# Editing a nanobody against an Arcella glutaredoxin

We begin with a nanobody modelled against a glutaredoxin domain-containing protein from Arcella intermedia.

Our starting nanobody: QVQLQESGGGLVQPGGSLRLSCAASGSVDSDDFMGWYRQAPGKQREPVAISDGGDFRKYAEPVKGRFTISRDNAQNKVYLQMNSLKPEDTAVYYCWLEREGEPEYSWGQGTQVTVSS

Its target: MTSPDSFIQETLNAHPVVVFSKSWCGYCTRVKGLFTKIGVTYHDVDLEKVSNGSGIQQTLKKMTGQSTVPSVWIGKKFVGGCDDTHRLHSNGKLKELLQNAQVSSNL

The two are predicted to dock like this:
Amino acid sequence: MTSPDSFIQETLNAHPVVVFSKSWCGYCTRVKGLFTKIGVTYHDVDLEKVSNGSGIQQTLKKMTGQSTVPSVWIGKKFVGGCDDTHRLHSNGKLKELLQNAQVSSNL
Amino acid sequence: QVQLQESGGGLVQPGGSLRLSCAASGSVDSDDFMGWYRQAPGKQREPVAISDGGDFRKYAEPVKGRFTISRDNAQNKVYLQMNSLKPEDTAVYYCWLEREGEPEYSWGQGTQVTVSS
Repeated sequence: MTSPDSFIQETLNAHPVVVFSKSWCGYCTRVKGLFTKIGVTYHDVDLEKVSNGSGIQQTLKKMTGQSTVPSVWIGKKFVGGCDDTHRLHSNGKLKELLQNAQVSSNL
Repeated sequence: QVQLQESGGGLVQPGGSLRLSCAASGSVDSDDFMGWYRQAPGKQREPVAISDGGDFRKYAEPVKGRFTISRDNAQNKVYLQMNSLKPEDTAVYYCWLEREGEPEYSWGQGTQVTVSS
């Protein structure tokens, strides 16, 4: 019975790094691989397994303008998708976001 | 949208092999993912294998060790080598393409694979 807005807010409040994903999404696997490589613990939300995953995805689109997965969030801030996250990694800004969210990493 | 064309399906006996091919129109980025889904009669379409233009490959559990996905980046093709085929592999096999930022997958028309004596 949890609304998509409430589910997203609760999830972001509980976890400093969140990836909304689908299990056979290659870009989702790629960005999770980046977090694992740099020692970041993340919370994975599989939109194909949670209740009302389509409603959650629509709400994420309304919040961010991005309709696709992965939807990456650090410290309750929207980062973007796989390419956005890798771009921030390559220019050093991902390290800053993680530090600001008090997230441990190997960076 | 990229158009995808499958080929290589057919009728084969249990234990046999088939190689599916899928050609994509235009250029496909080596960072994009291509792969195969299948749909058996009366069942939901299910994933089979996925590959990028590098070394990433993922297989569904029922096909591990029997199927091999490969990709020809220069030709914009993806292949599925299917060995040790079983009757439960009978399905329409669909090629698909995943591009980052696109809300919908690109799908082929499908090619029938029938494993029967």

Every structure and outcome here is computed, not measured. Numbering runs sequentially along each chain, without an antibody numbering scheme.

Picture how the two meet. The nanobody's P47, I50, K58 and A60 gather around target W24, in a loop. CDR1 lies against the helix carrying target G26, Y27 and R30, while in CDR2, D52 forms a salt bridge with that arginine and F56 rests on target T29. From CDR3, E98 and E100 hydrogen-bond to the target's backbone.

Each trial edits the nanobody, starting from the best version so far, which we call the working design, and is judged against it.

## Trial 1: D32→M/Y59→L

In CDR1, D32 hydrogen-bonds to target Y27; in CDR2, Y59 only grazes target W24. With methionine and leucine in their places, the variant performs about the same in silico, so we keep the starting design.

M32 gives up the hydrogen bond, and L59 remains peripheral. Meanwhile, binder E98 gains a backbone hydrogen bond to target Y27 and binder P103 settles against target T68, so gains may offset the loss.

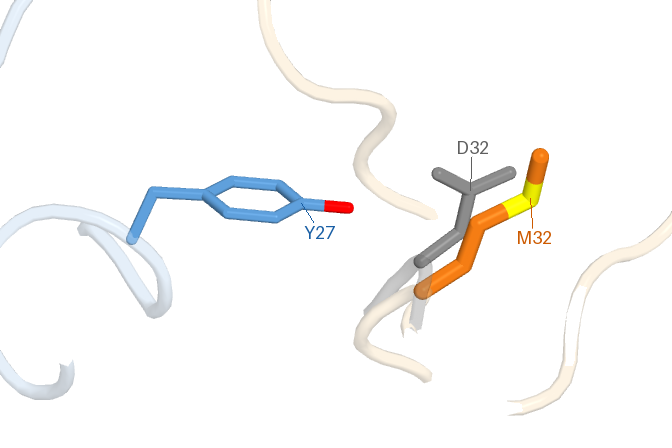
D32→M beside target Y27, with the old side chain gray, the new one orange and the target blue. Throughout, dashed lines are the polar contacts of just the one model drawn; the text counts only contacts that most of the models share.

## Trial 2: K58→I/Y59→N

K58 in CDR2 lies along target W24 and hydrogen-bonds to the backbone of target S23. It becomes isoleucine, and its neighbor Y59 becomes asparagine. The calculation strongly disfavors the pair.

No reliable pose emerges. Isoleucine's side chain cannot donate lysine's hydrogen bond, a plausible cost, though N59 may contribute.

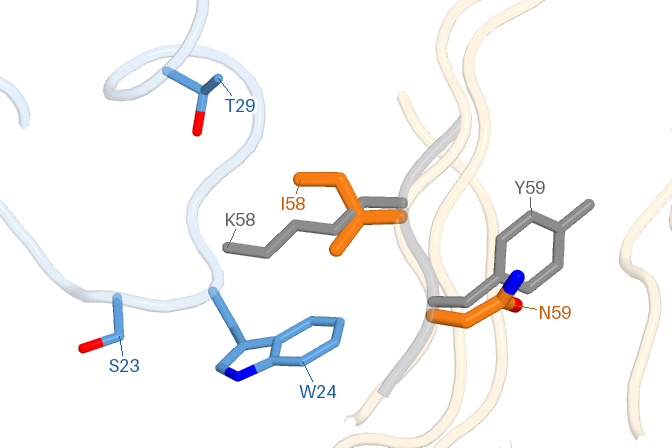
K58→I/Y59→N with target S23, W24 and T29.

## Trial 3: D52→N/E100→K

One edit neutralizes D52, the salt-bridge partner of target R30. The other reverses the charge of E100, which contacts target Y27, C82 and D83 and hydrogen-bonds to the backbone of the last two. This variant underperforms by a wide margin in silico.

Lysine might seem attractive beside the acidic target D83, yet the complex has no dependable arrangement. Losing the salt bridge, glutamate's hydrogen-bond acceptors, or both could be responsible.

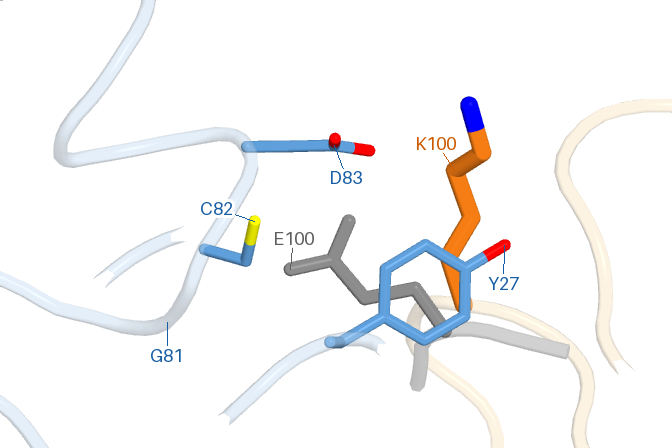
E100→K with target Y27, G81, C82 and D83.

## Trial 4: E98→V/E100→V

Now both CDR3 glutamates become valine. E98 touches target C25 and Y27 and bonds to the backbone of target G26, much as E100 does at target C82 and D83. The change is heavily disfavored by the calculation.

The nanobody's placement becomes uncertain. Valine is short and nonpolar, so it presumably replaces neither set of side-chain hydrogen bonds.

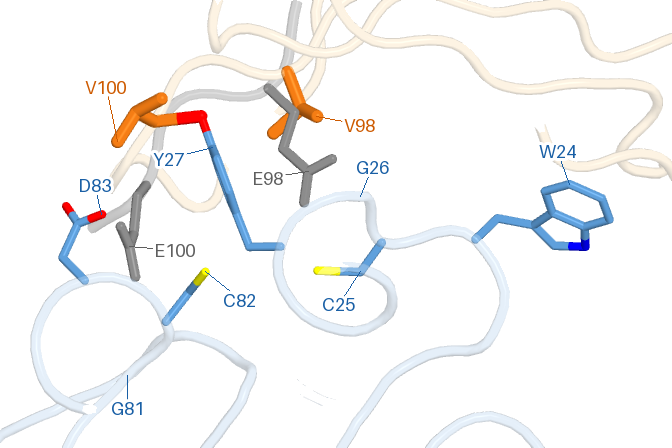
E98→V/E100→V with target C25, G26, Y27, C82 and D83.

## Trial 5: F56→H/E102→Q

F56 leans on target T29, while E102 in CDR3 just brushes target T68. Given histidine and glutamine, the nanobody underperforms in silico.

H56 still meets target T29 and Q102 stays marginal, so the contacts do not explain the decline.

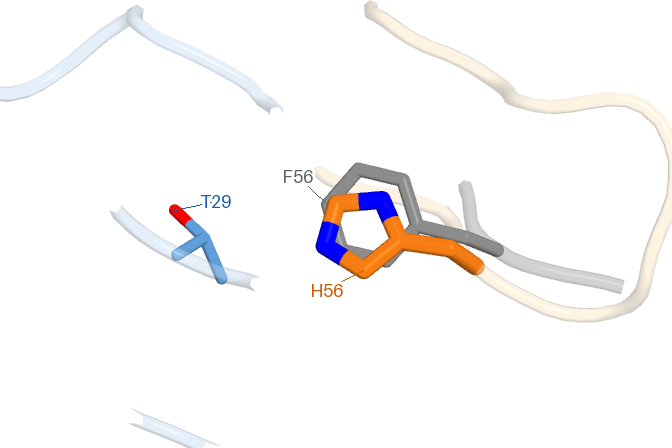
F56→H beside target T29.

## Trial 6: D31→Y/D32→N

Back in CDR1, D31 uses its backbone to hydrogen-bond to target Y27 and R30, and D32 also bonds to that tyrosine. Replacing both acids with neutral residues is favored by the calculation, and this becomes our working design.

Those bonds survive, Y31 adds packing against target Y27 and R30, and binder E98 gains a backbone bond to target Y27. Extra packing or reduced negative charge may help, but we cannot credit either edit alone.

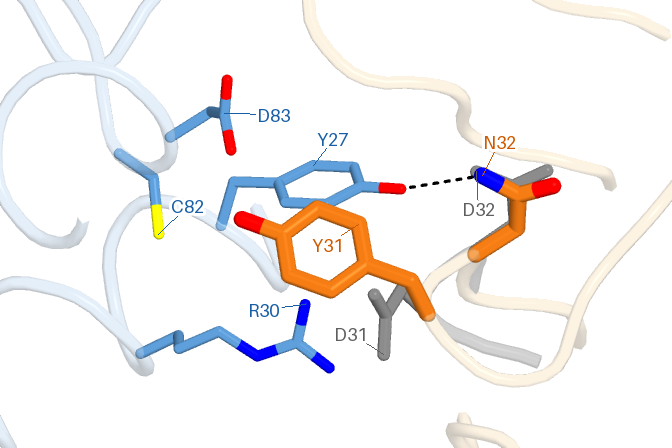
D31→Y/D32→N with target Y27, R30, C82 and D83.

## Trial 7: F56→L/K58→F

Here leucine replaces the ring resting on target T29, and phenylalanine replaces the lysine spanning target S23 and W24. In silico, the result greatly underperforms the working design.

L56 makes no consistent contact. F58 reaches target W24 and T29 but lacks the bond to target S23, suggesting that its packing cannot repay what the two edits remove.

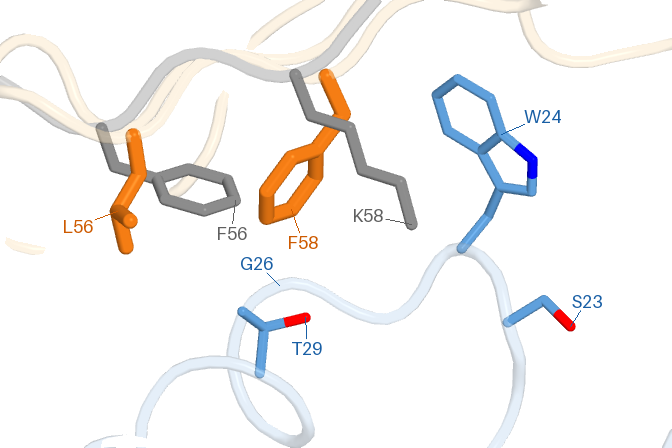
F56→L/K58→F with target S23, W24, G26 and T29.

## Trial 8: I50→P/G101→F

I50 in CDR2 sits against target W24, and G101 in CDR3 scarcely reaches target T68. The calculation disfavors changing them to proline and phenylalanine.

P50 keeps its contact, F101 finds target Q66 and G81, and binder E100 no longer sits close to the charge of target D83. None of that explains a loss. Perhaps adding proline or removing glycine strains the backbone.

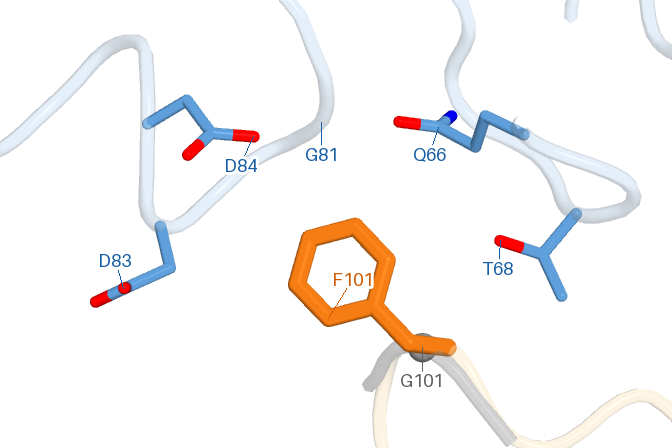
G101→F with target Q66, T68, G81 and D83.

## Trial 9: E98→R/E100→D

E98, bonded to the backbone of target G26, reverses its charge. E100, bonded to target C82 and D83, shortens by one carbon. Together they underperform in silico.

D100 preserves glutamate's contacts, whereas R98 trades the target G26 bond for one to the backbone of target V69. Binder Y31 gains contact with target D83 but loses its backbone bond to target Y27. The cost may lie in this disturbed fit along the helix.

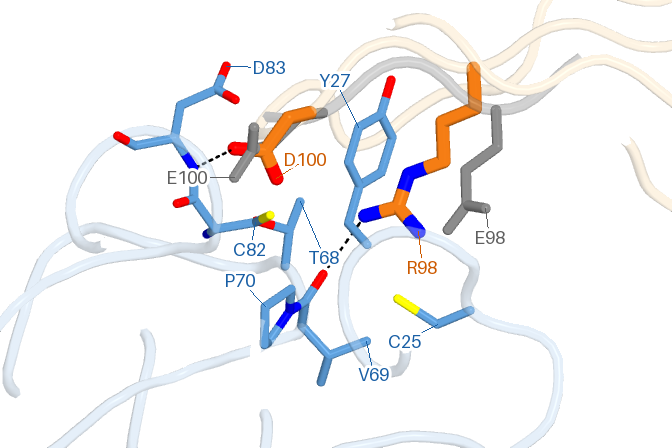
E98→R/E100→D with target Y27, V69, C82 and D83.

## Trial 10: E98→A/E100→M

The same glutamates, bonded to target G26, C82 and D83, next become alanine and methionine. This pair is strongly disfavored by the calculation.

Both keep their own backbone bonds to target Y27, and M100 packs where glutamate did. But the side-chain hydrogen bonds disappear, as does binder Y31's backbone bond to target Y27. Filling the space appears insufficient.

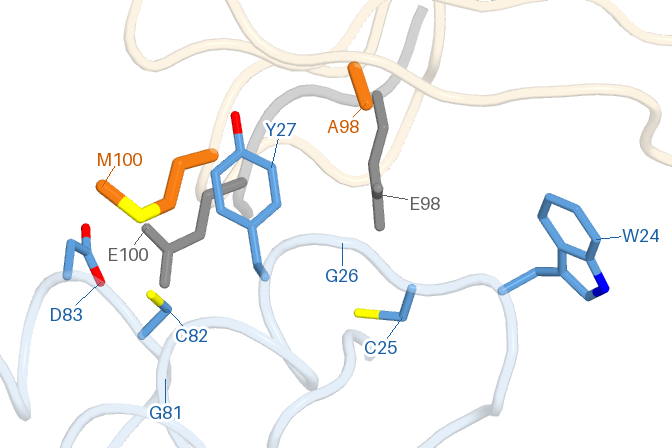
E98→A/E100→M with target G26, Y27, C82 and D83.

## Trial 11: Y31→R/F33→Y

In CDR1, Y31 and F33 both lie against target Y27 and R30, and F33 also covers target G26. With arginine and tyrosine there, the design underperforms in silico.

Y33 adds hydrogen bonds to target G26 and R30. R31 forms a salt bridge with target D83, but loses tyrosine's packing and approaches the positive target R30. Repulsion, or the cost of burying polar groups, may outweigh the new bonds.

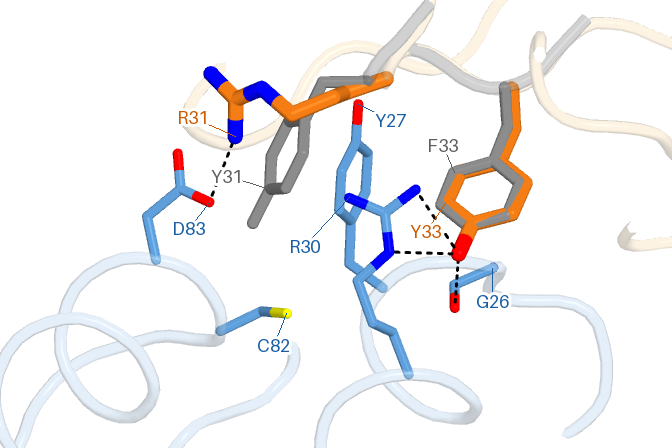
Y31→R/F33→Y with target G26, Y27, R30 and D83.

## Trial 12: E100→V/P103→E

Glutamate leaves position 100, beside target Y27, C82 and D83, and appears further along CDR3, where P103 skims target S67 and T68. The calculation disfavors this by a large margin.

E103 hydrogen-bonds to target S67, and binder Y31 to target D83. V100 touches target Y27 and D83 but makes no hydrogen bonds, and the gains elsewhere apparently cannot compensate.

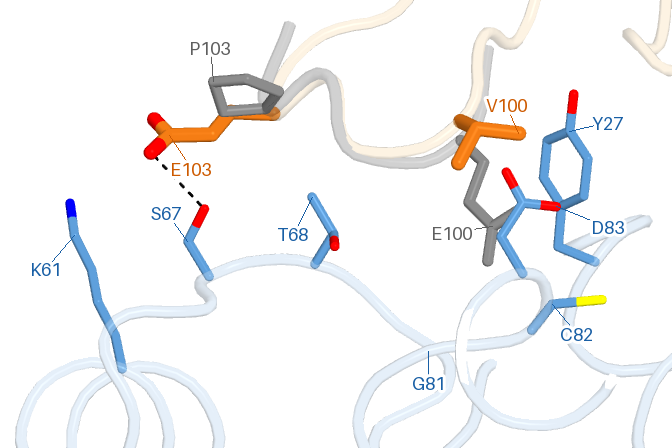
E100→V/P103→E with target Y27, S67, T68, C82 and D83.

## Trial 13: Y59→D/E100→N

Y59, at the fringe of target W24, becomes aspartate, while E100, at the backbone of target C82 and D83, becomes asparagine. The variant underperforms severely in silico.

We have no trustworthy pose to inspect. A shorter, neutral amide may substitute poorly for glutamate, although the new charge at 59 could also matter.

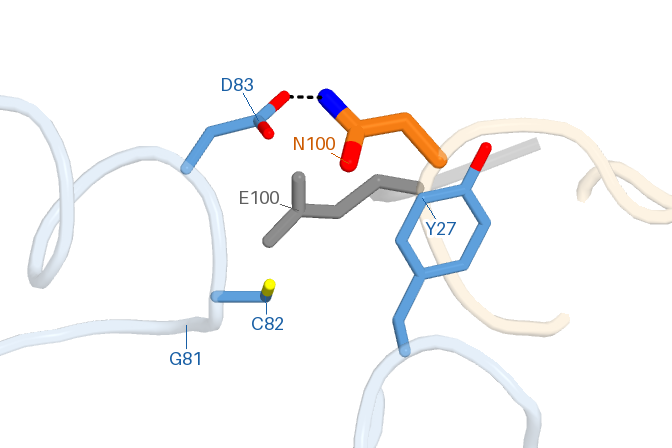
E100→N with target Y27, G81, C82 and D83.

## Trial 14: Y31→T/I50→D

Y31 offers packing and backbone bonds to target Y27 and R30, and I50 contacts target W24. With threonine and aspartate, the variant outperforms the working design in silico and takes its place, carrying N32 along.

T31 keeps the backbone bonds without the ring's packing, and D50 still meets target W24. The contacts do not explain the gain, but they suggest position 31 can do without an aromatic ring.

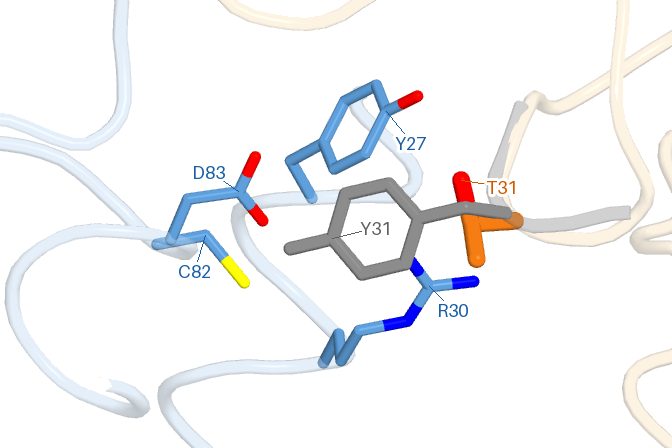
Y31→T with target Y27, R30, C82 and D83.

## Trial 15: T31→P/F33→W

T31, backbone-bonded to target Y27 and R30, becomes proline. F33, fitted against target G26, Y27 and R30, grows to tryptophan. The calculation sharply disfavors the combination.

No convincing pose results. Proline restricts the backbone and removes its amide hydrogen, while tryptophan may crowd the helix; either could unseat CDR1.

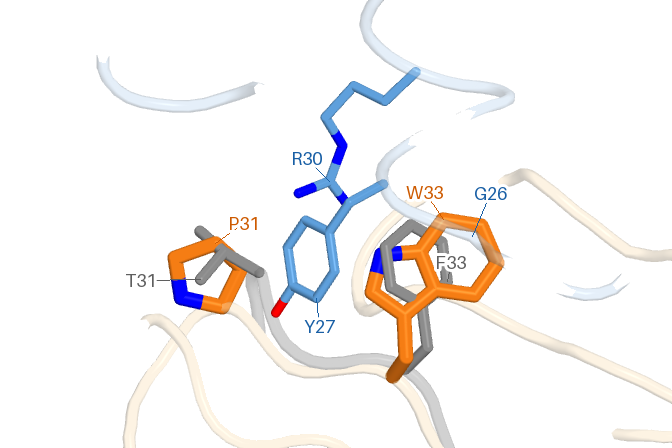
T31→P/F33→W laid onto the earlier design's pose, with target G26, Y27 and R30.

## Trial 16: K58→V/W96→M

Valine replaces K58 at target S23 and W24, and methionine replaces W96, a CDR3 residue in glancing contact with target W24. In silico, this design underperforms badly.

V58 retains the packing but not the bond to target S23, and M96 has no lasting contact. Binder Y105 gains a bond to the backbone of target W24. The missing lysine bond is again a suspect, alongside a possible structural role for W96.

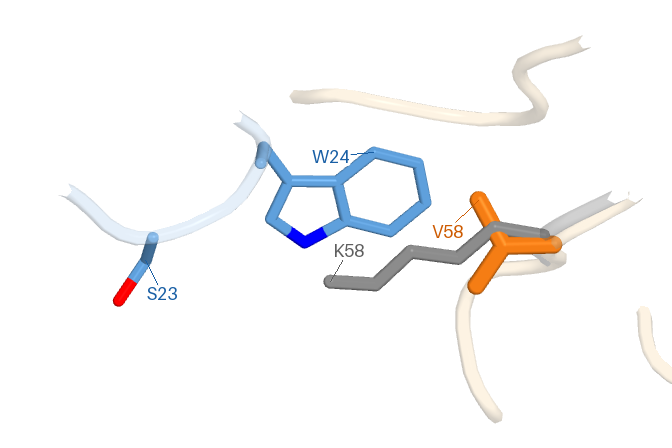
K58→V with target S23 and W24.

## Trial 17: E100→L/E102→S

E100, engaged with target Y27, C82 and D83, becomes leucine, and E102, hardly touching target T68, becomes serine. These edits are strongly disfavored by the calculation.

The pose is too uncertain to read. Leucine's side chain cannot accept hydrogen bonds, so losing glutamate's links to the target backbone is a likely contributor.

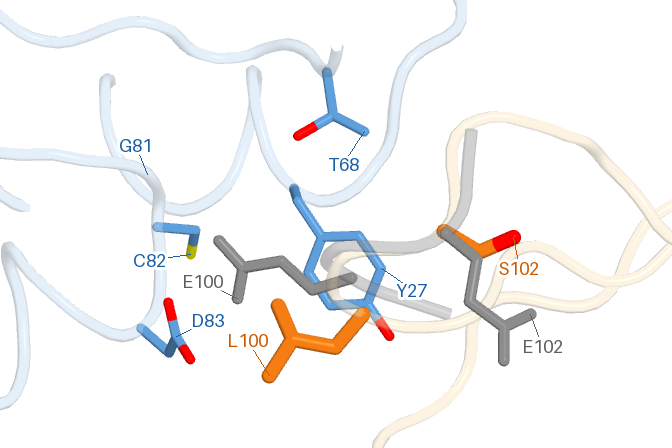
E100→L/E102→S with target Y27, T68, C82 and D83.

## The design we arrive at: D31→T/D32→N/I50→D

The overall best comes from trial 14. It outperforms the start in silico, with moderate confidence in its predicted interface.

Its sequence: QVQLQESGGGLVQPGGSLRLSCAASGSVDSTNFMGWYRQAPGKQREPVADSDGGDFRKYAEPVKGRFTISRDNAQNKVYLQMNSLKPEDTAVYYCWLEREGEPEYSWGQGTQVTVSS

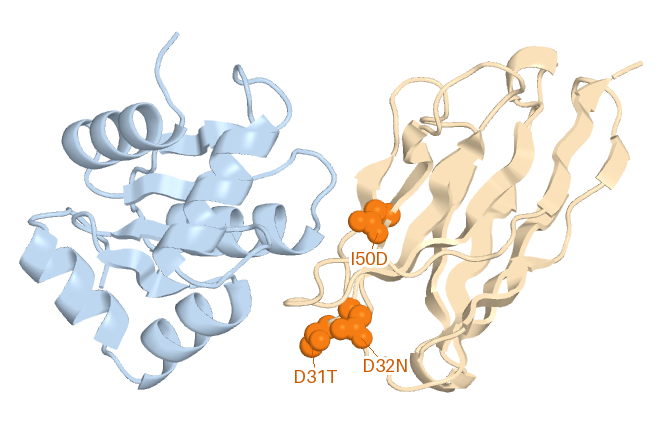
The whole final complex, with the target pale blue, the binder pale orange and the side chains of D31→T/D32→N/I50→D as orange spheres.

So what does this target want? Since edits come in pairs, preferences at single positions remain inferences. The predictions most consistently favor side chains that hydrogen-bond to the target's backbone: binder K58 to target S23, binder E98 to target G26, and binder E100 to target C82 and D83, despite the nearby like charge. Among variants at 100, the one with aspartate, which keeps those bonds, suffers least.

Along the target helix, the favored designs retain phenylalanines at binder positions 33 and 56 and an aspartate at 52 facing target R30. They carry neutral residues at 31 and 32 that preserve CDR1's hydrogen bonds. Around target W24, binder P47, K58 and A60 provide packing, and position 50 accommodates aspartate.

The predictions argue against nonpolar replacements at binder positions 58, 98 and 100, and more tentatively against proline at 31 or 50, arginine at 31, and larger rings at 33. Above all, they favor preserving the bonds to the target's backbone over trading them for new contacts at the rim.